A tyrosine on a strand, close to a histidine and a glycine-rich stretch, marks this site on a CHC2 zinc finger domain-containing protein from an uncultured Draconibacterium species.

Target sequence: MNISEAKQIPIESYLSRIGINPDRRDNQKHWLWYCSPIRGEKTPSFKVDQRLNLWYDHGAGTGGSILDLVIAMNDTDITGAVKILSGENISRR

Starting nanobody: EVQLVESGGGLVQAGGSLRLFCAASGFTLSDYNTAWLRQAPGKRREWVALILYIGPTDYADSVKDRFTISRDNAKNTVSLQMNSLKPEDTAIYFCARSRGVKDRLWGQGTQVTVSS

This is the structural model for those sequences.
């Protein structure tokens, strides 16, 4: 799997695979709202734009592609993020 | 050495406009996400606008359609155009850059005061 193919993986699909589900949906705008998976919070401030397949973490003031998300969540690099998304073994605790 | 400096704040009447600037030195802004945040007296700092290094922007609901974030790569600046200002927009405005979770760098802030 190359970087371009990895970016096409839906962010919701990845988060669902690891047990993280949205707190609310805006079906008209194709937005999903989560409690941030990259920091602790109780109020959802993490938005996924499903049309662009991008995320915005309003509490952290940052965002990006699925690769940026996987890098941040797993403290890894681009090579490790692609391996995680392809299903290769990356032992993270 | 590595820093962000905000400018363009001031006093403006309700309904007016201001343009804030965030100038970076020691690093290239287009390699980072850049956000504007604000803090009113006695309130928590709140997010206002974000421009991703890959280009797309996003806004808090309270400022959507009134504020526009943009980046000028040649000048290494990010700006916030603020139109139709309201007294509740009164705050210190900060820019911040980050690419990951723990690499956020803040400016010192610029005061915006909107009189009724």
């Amino acid at each position: 799997m190359n970087i371009s193919e990895a970016k096409q993986i839906p962010i919701e699909s990845y988060l669902s695979r690891i047990g993280i589900n949205p707190d609310r949906r805006d079906n008209q705008k194709h937005w999903l709202w989560y409690c941030s998976p990259i920091r602790g919070e109780k109020t959802p401030s993490f938005k996924v734009d499903q049309r662009l397949n991008l995320w915005y973490d309003h509490g952290a003031g940052t965002g990006g592609s699925i690769l940026d998300l996987v890098i941040a969540m797993n403290d890894t690099d681009i090579t490790g993020a692609v391996k995680i998304l392809s299903g290769e073994n990356i032992s993270r605790r | 050495e590595v820093q962000l400096v905000e400018s363009g704040g001031g006093l403006v009447q309700a309904g007016g406009s201001l343009r804030l600037f965030c100038a970076a030195s020691g690093f290239t802004l287009s390699d980072y996400n850049t956000a504007w945040l604000r803090q009113a007296p006695g309130k928590r700092r709140e997010w206002v606008a974000l421009i991703l290094y890959i280009g797309p922007t996003d806004y808090a609901d309270s400022v959507k359609d009134r504020f526009t974030i943009s980046r000028d790569n040649a000048k290494n600046t990010v700006s916030l155009q603020m139109n139709s200002l309201k007294p509740e927009d009164t705050a210190i405005y900060f820019c911040a850059r980050s690419r990951g979770v723990k690499d956020r760098l803040w400016g010192q802030g610029t005061q915006v005061t909107v009189s009724s």

All structures and binding outcomes here come from computation, and none is measured. Numbering runs sequentially along each chain, without an antibody scheme. Every mutation is in the nanobody, and each mutant is made from and compared with the template, the best design so far.

At the start, the nanobody's CDR1 meets target G61 to G63, CDR2 covers target K47, L54, Y56, H58 and D68, and CDR3 reaches target I38, A60 and T62.

## Mutant 1

Q: What follows from I54Y and P56L in CDR2, with R104D in CDR3?

A: The set is predicted to be severely damaging. Binder I54 and P56 originally rest against target L54, while R104 hydrogen-bonds to the target A60 backbone. Aspartate cannot donate that bond, but with no reliable pose the cause stays uncertain.

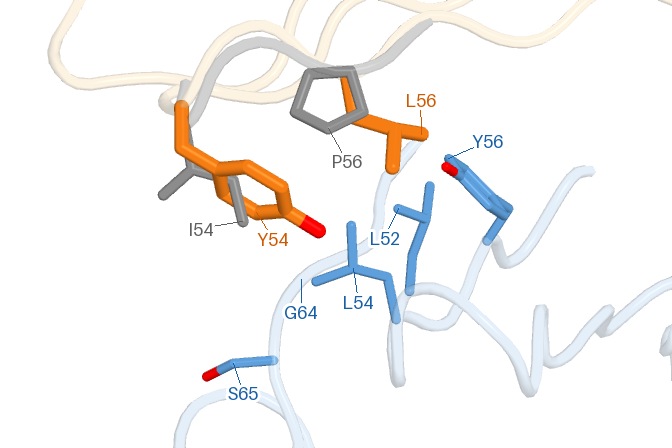
I54Y and P56L overlaid on the template pose near target L54 and Y56, with old side chains gray, new ones orange and target residues blue. Only one of the repeated predictions is pictured each time, with dashes for its possible hydrogen bonds; a bond that most other predictions lack is treated as absent in the text.

## Mutant 2

Q: How do L52A and D58L fare in CDR2?

A: Together they are predicted to be highly deleterious, and the model cannot place the nanobody confidently. Alanine probably shrinks binder L52's contact with target Y56 and G63. Leucine cannot reproduce D58's salt bridge to target K47 or hydrogen bond to target H58.

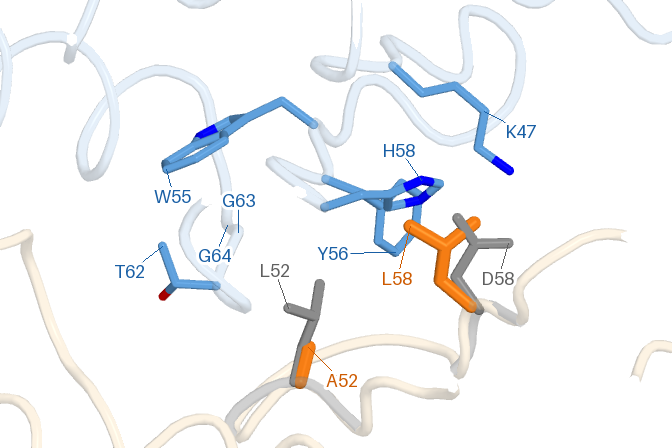
D58L and L52A overlaid on the template pose near target K47, Y56 and H58.

## Mutant 3

Q: What about R99G and R104K in CDR3?

A: This pair is predicted to be damaging. Binder position 99 loses a faint touch on target T62. Lysine keeps the backbone bond to target A60 but lacks arginine's packing there. Glycine may also loosen the loop.

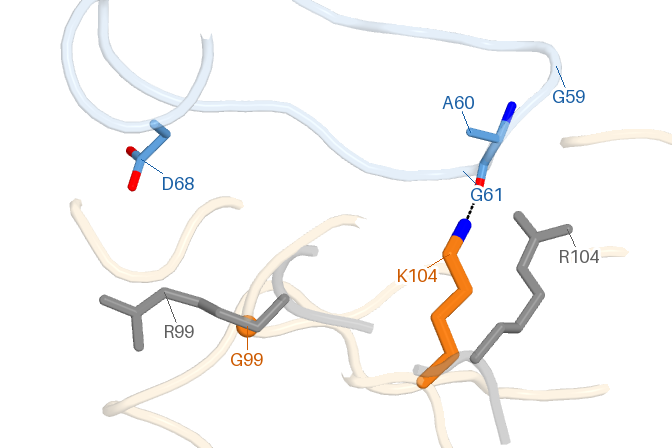
R104K and R99G near target A60, G61 and D68.

## Mutant 4

Q: What happens with S98L and R99P in CDR3?

A: The change is predicted to be strongly deleterious, and no dependable pose emerges. Leucine lacks the hydroxyl that bonds binder S98 to target T62, and proline may distort the loop.

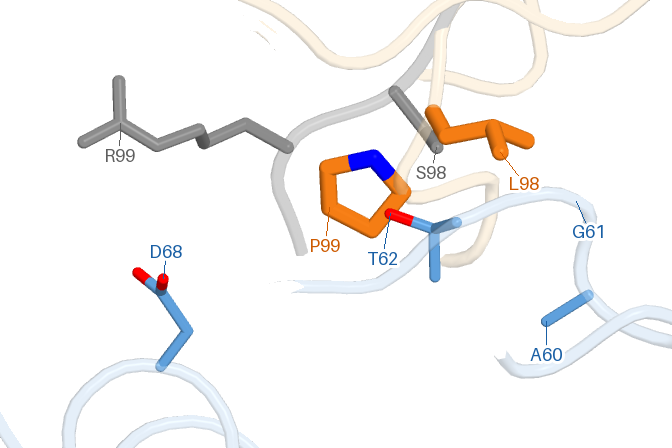
S98L and R99P overlaid on the template pose near target G61 and T62.

## Mutant 5

Q: How does the nanobody respond to I54F, D58S and G100L?

A: The combination is predicted to be neutral. Binder F54 keeps target L54 and adds G64. Where glycine only grazed target T62, L100 bonds to it through the backbone and packs against target D68, I71 and A72. S58 retains target Y56 and H58 but loses the K47 salt bridge, so gains and losses may cancel.

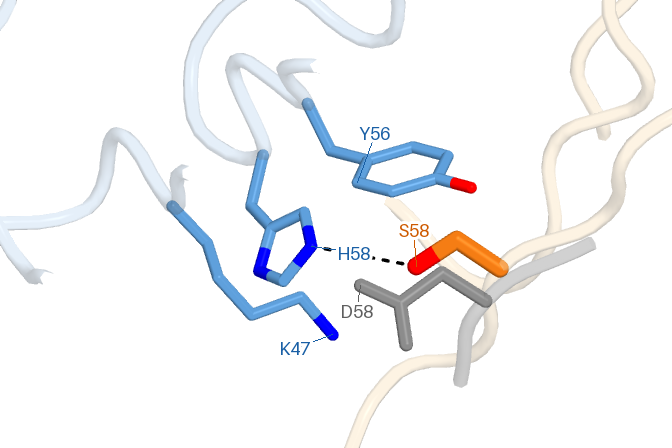
D58S beside target K47, Y56 and H58.

## Mutant 6

Q: What comes of N33Q and A35L in CDR1, with T57N in CDR2?

A: These are predicted to be very damaging, leaving the pose unresolved. Binder N33 bonds to target T62 and the G63 backbone, and A35 sits against target G61, so longer side chains may not fit. T57 only brushes target Y56.

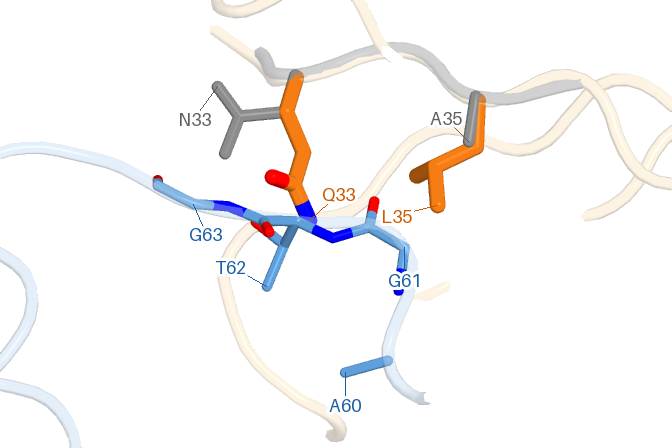
N33Q and A35L overlaid on the template pose near target G61, T62 and G63.

## Mutant 7

Q: What do I54F and G100L do on their own?

A: They are predicted to be highly advantageous, and this mutant becomes the template. Binder F54 again adds target G64, and L100 bonds to target T62 while covering the helix at D68, I71 and A72. The added burial plausibly outweighs binder L50's lost contact with target Y56. Only position 58 differs from mutant 5, so aspartate is favored over serine there.

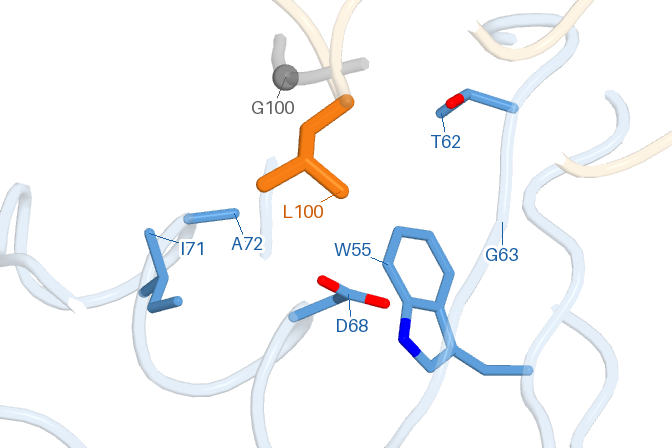
G100L near target T62, D68, I71 and A72.

## Mutant 8

Q: Where do N33V, F54R and D58F lead?

A: The trio is predicted to be severely deleterious, with no trustworthy pose. Valine cannot make binder N33's hydrogen bonds, arginine brings charge beside nonpolar target L54, and phenylalanine cannot pair with target K47. Any of these could be responsible.

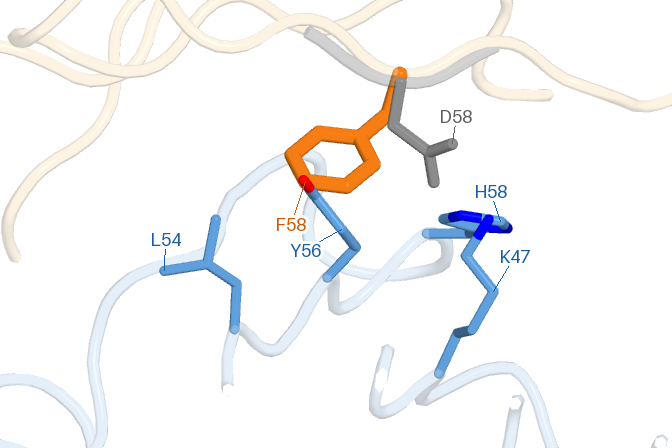
D58F overlaid on the template pose near target K47, Y56 and H58.

## Mutant 9

Q: What is the effect of T57P and D58E in CDR2, with K102L in CDR3?

A: The effect is predicted to be strongly damaging. Binder E58 keeps the target K47 salt bridge but only packs against target H58. P57 loses a faint touch on target Y56, L102 gives up a salt bridge to target D75, and L100 loses its bond to target T62. Gains from binder F54 to target S65 and binder S98 to target T62 apparently fail to compensate.

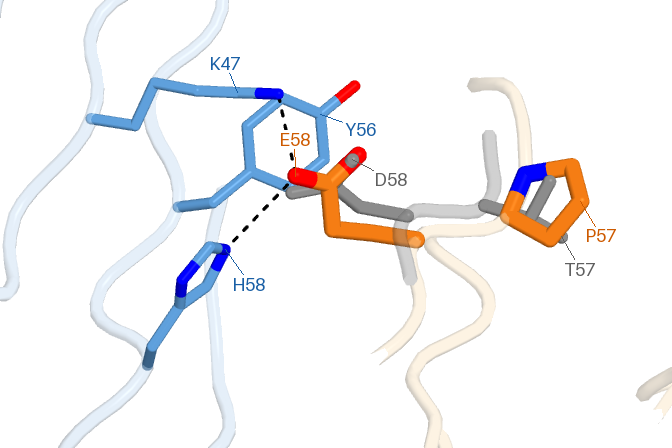
D58E and T57P near target K47, Y56 and H58.

## Mutant 10

Q: How does D58S fare alongside K102R?

A: This mutant is predicted to be highly deleterious. Binder R102 preserves the salt bridge to target D75, but S58 keeps only target Y56. Losing both polar links, to target K47 and H58, is the likelier cause.

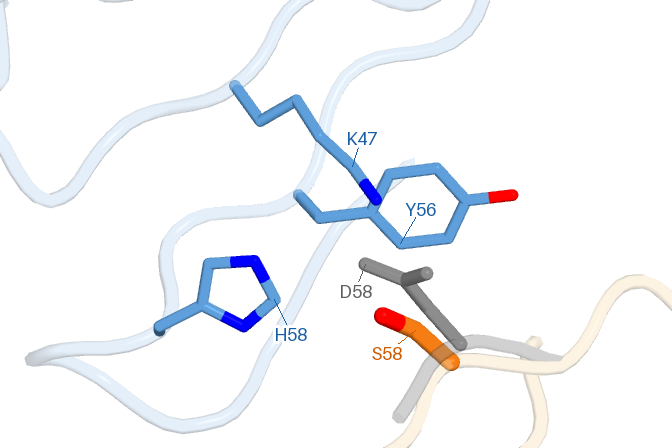
D58S near target K47, Y56 and H58.

## Mutant 11

Q: And D58S with R104K?

A: That pairing is predicted to be deleterious. Binder S58 again loses target K47 and H58, while lysine, like arginine in this template, merely skims target A60. Suspicion falls on the serine.

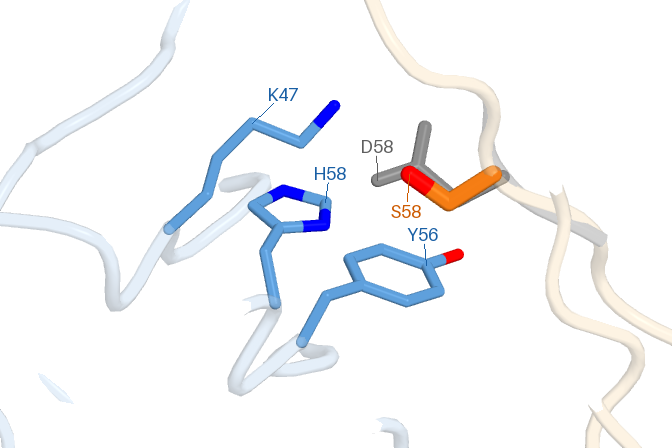
D58S shown with target K47, Y56 and H58.

## Mutant 12

Q: What results from D58Y and R104Q?

A: The result is predicted to be very damaging. Binder Y58 packs against target K47, Y56 and H58 and hydrogen-bonds to K47 and H58, yet offers no charge. Q104 leaves target A60, and binder L52 loses target Y56. Extra packing seemingly cannot offset these losses.

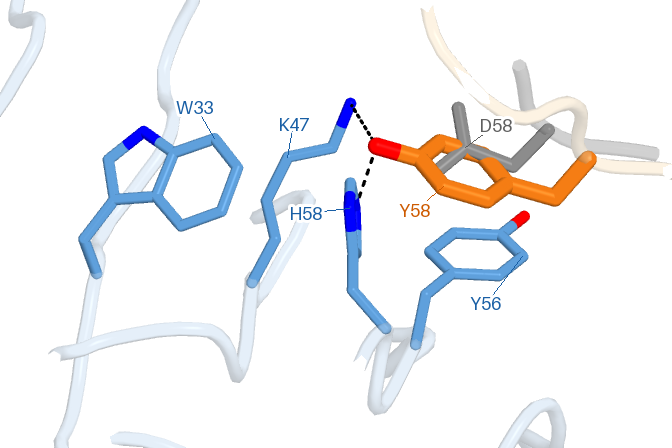
D58Y among target W33, K47, Y56 and H58.

## Mutant 13

Q: What about L29D in CDR1, with K102R and R104K in CDR3?

A: The three are predicted to be beneficial and are carried into the template. Binder K104 bonds to the target A60 backbone, which arginine only skimmed. L50 regains target Y56, and V101 takes over target A72 from L100. However, R102 loses target D75, and position 29 has no steady contact before or after. Both CDR3 mutations also occur in poorer mutants, so the contacts do not settle the credit.

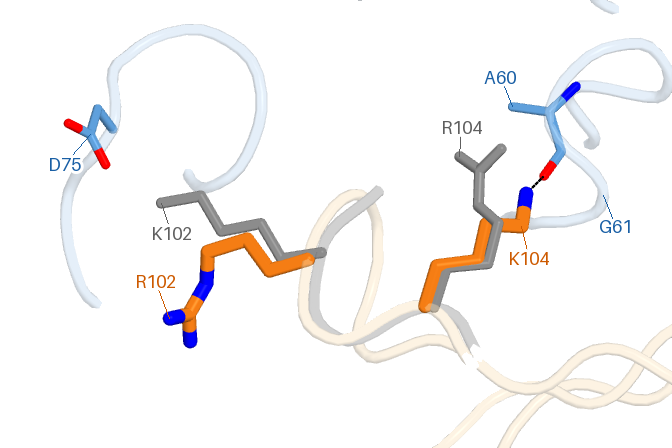
R104K and K102R near target A60, G61 and D75.

## Mutant 14

Q: How do T57I and D58E perform in CDR2?

A: They are predicted to be strongly deleterious. Binder E58 retains all of aspartate's contacts, I57 brushes target Y56 as threonine does, and only binder V101's contact with target A72 disappears. The contacts hardly explain so large a drop.

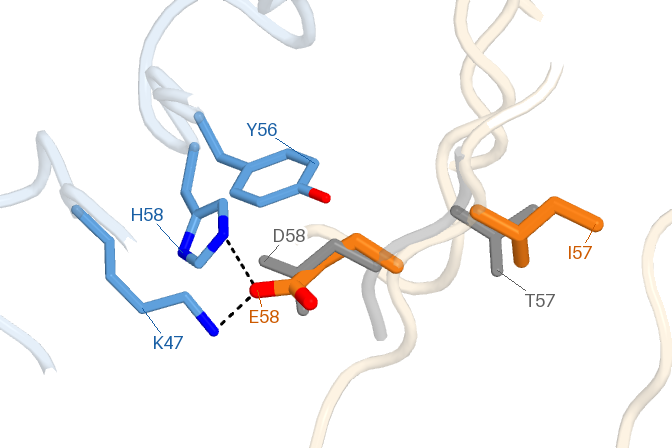
D58E and T57I near target K47, Y56 and H58.

## Mutant 15

Q: What follows from L52T in CDR2 and S98Q in CDR3?

A: Making both is predicted to be severely damaging, and no convincing pose forms. Threonine is shorter and more polar than the leucine lying against target Y56 and G63. Glutamine may crowd target G61 and T62, which binder S98 now touches lightly.

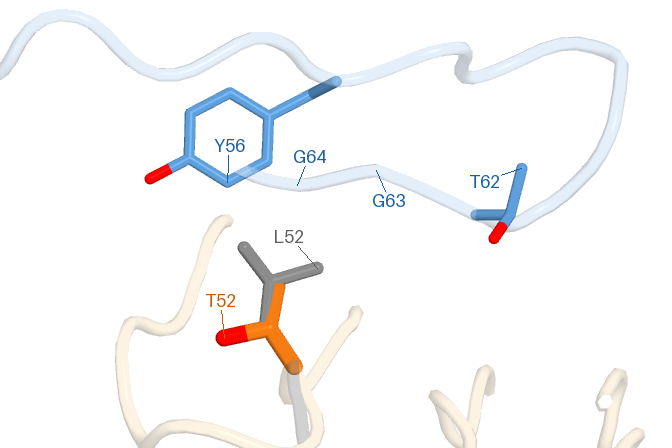
L52T overlaid on the template pose near target Y56, T62 and G63.

## Mutant 16

Q: What happens on reverting CDR3 with L100G and K104R?

A: The reversion is predicted to be damaging. Binder G100 loses the bond to target T62 and the packing on target D68 and I71, although S98 regains a bond to T62. Arginine keeps lysine's bond to target A60, so the missing leucine is the likelier cause.

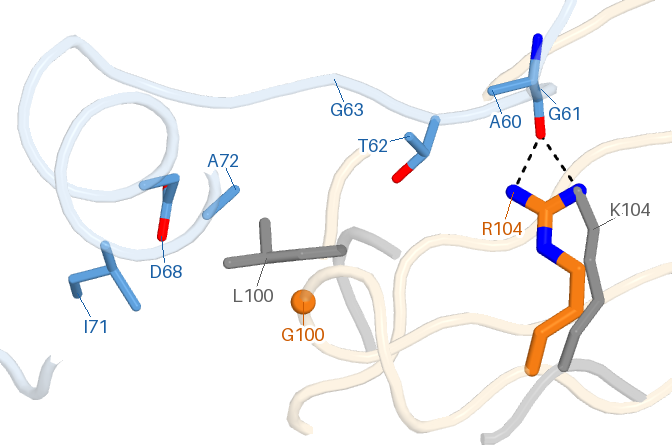
L100G and K104R near target A60, T62, D68 and I71.

## What the target wants

The best design is mutant 13, carrying L29D, I54F, G100L, K102R and R104K. It is predicted to be highly advantageous relative to the start, with a confidently modelled interface.

Final sequence: EVQLVESGGGLVQAGGSLRLFCAASGFTDSDYNTAWLRQAPGKRREWVALILYFGPTDYADSVKDRFTISRDNAKNTVSLQMNSLKPEDTAIYFCARSRLVRDKLWGQGTQVTVSS

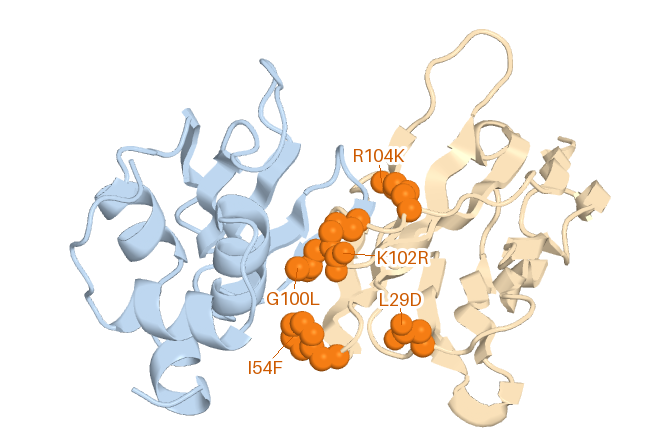
The final complex, with the target pale blue, the nanobody pale orange and side chains that differ from the start as orange spheres.

The predictions favor a nonpolar cover for the target's strands: binder L50 and L52 on target Y56, binder F54 and P56 on target L54, and framework W47 on target H58. In CDR3, they favor L100 and V101 against the target helix and I38.

The favored polar anchors are binder D58 for target K47 and H58, N33 for target T62 and G63, and Y53 for target D68. A long donor at binder position 104 can reach the target A60 backbone, though neither lysine nor arginine is clearly superior.

Above all, the predictions discourage replacing binder D58, since no mutant that does so improves, even with glutamate. Shortening binder L52, or enlarging positions 33, 35 or 98 beside the target's glycine-rich stretch, also looks unfavorable, though these changes appear only in combination with others.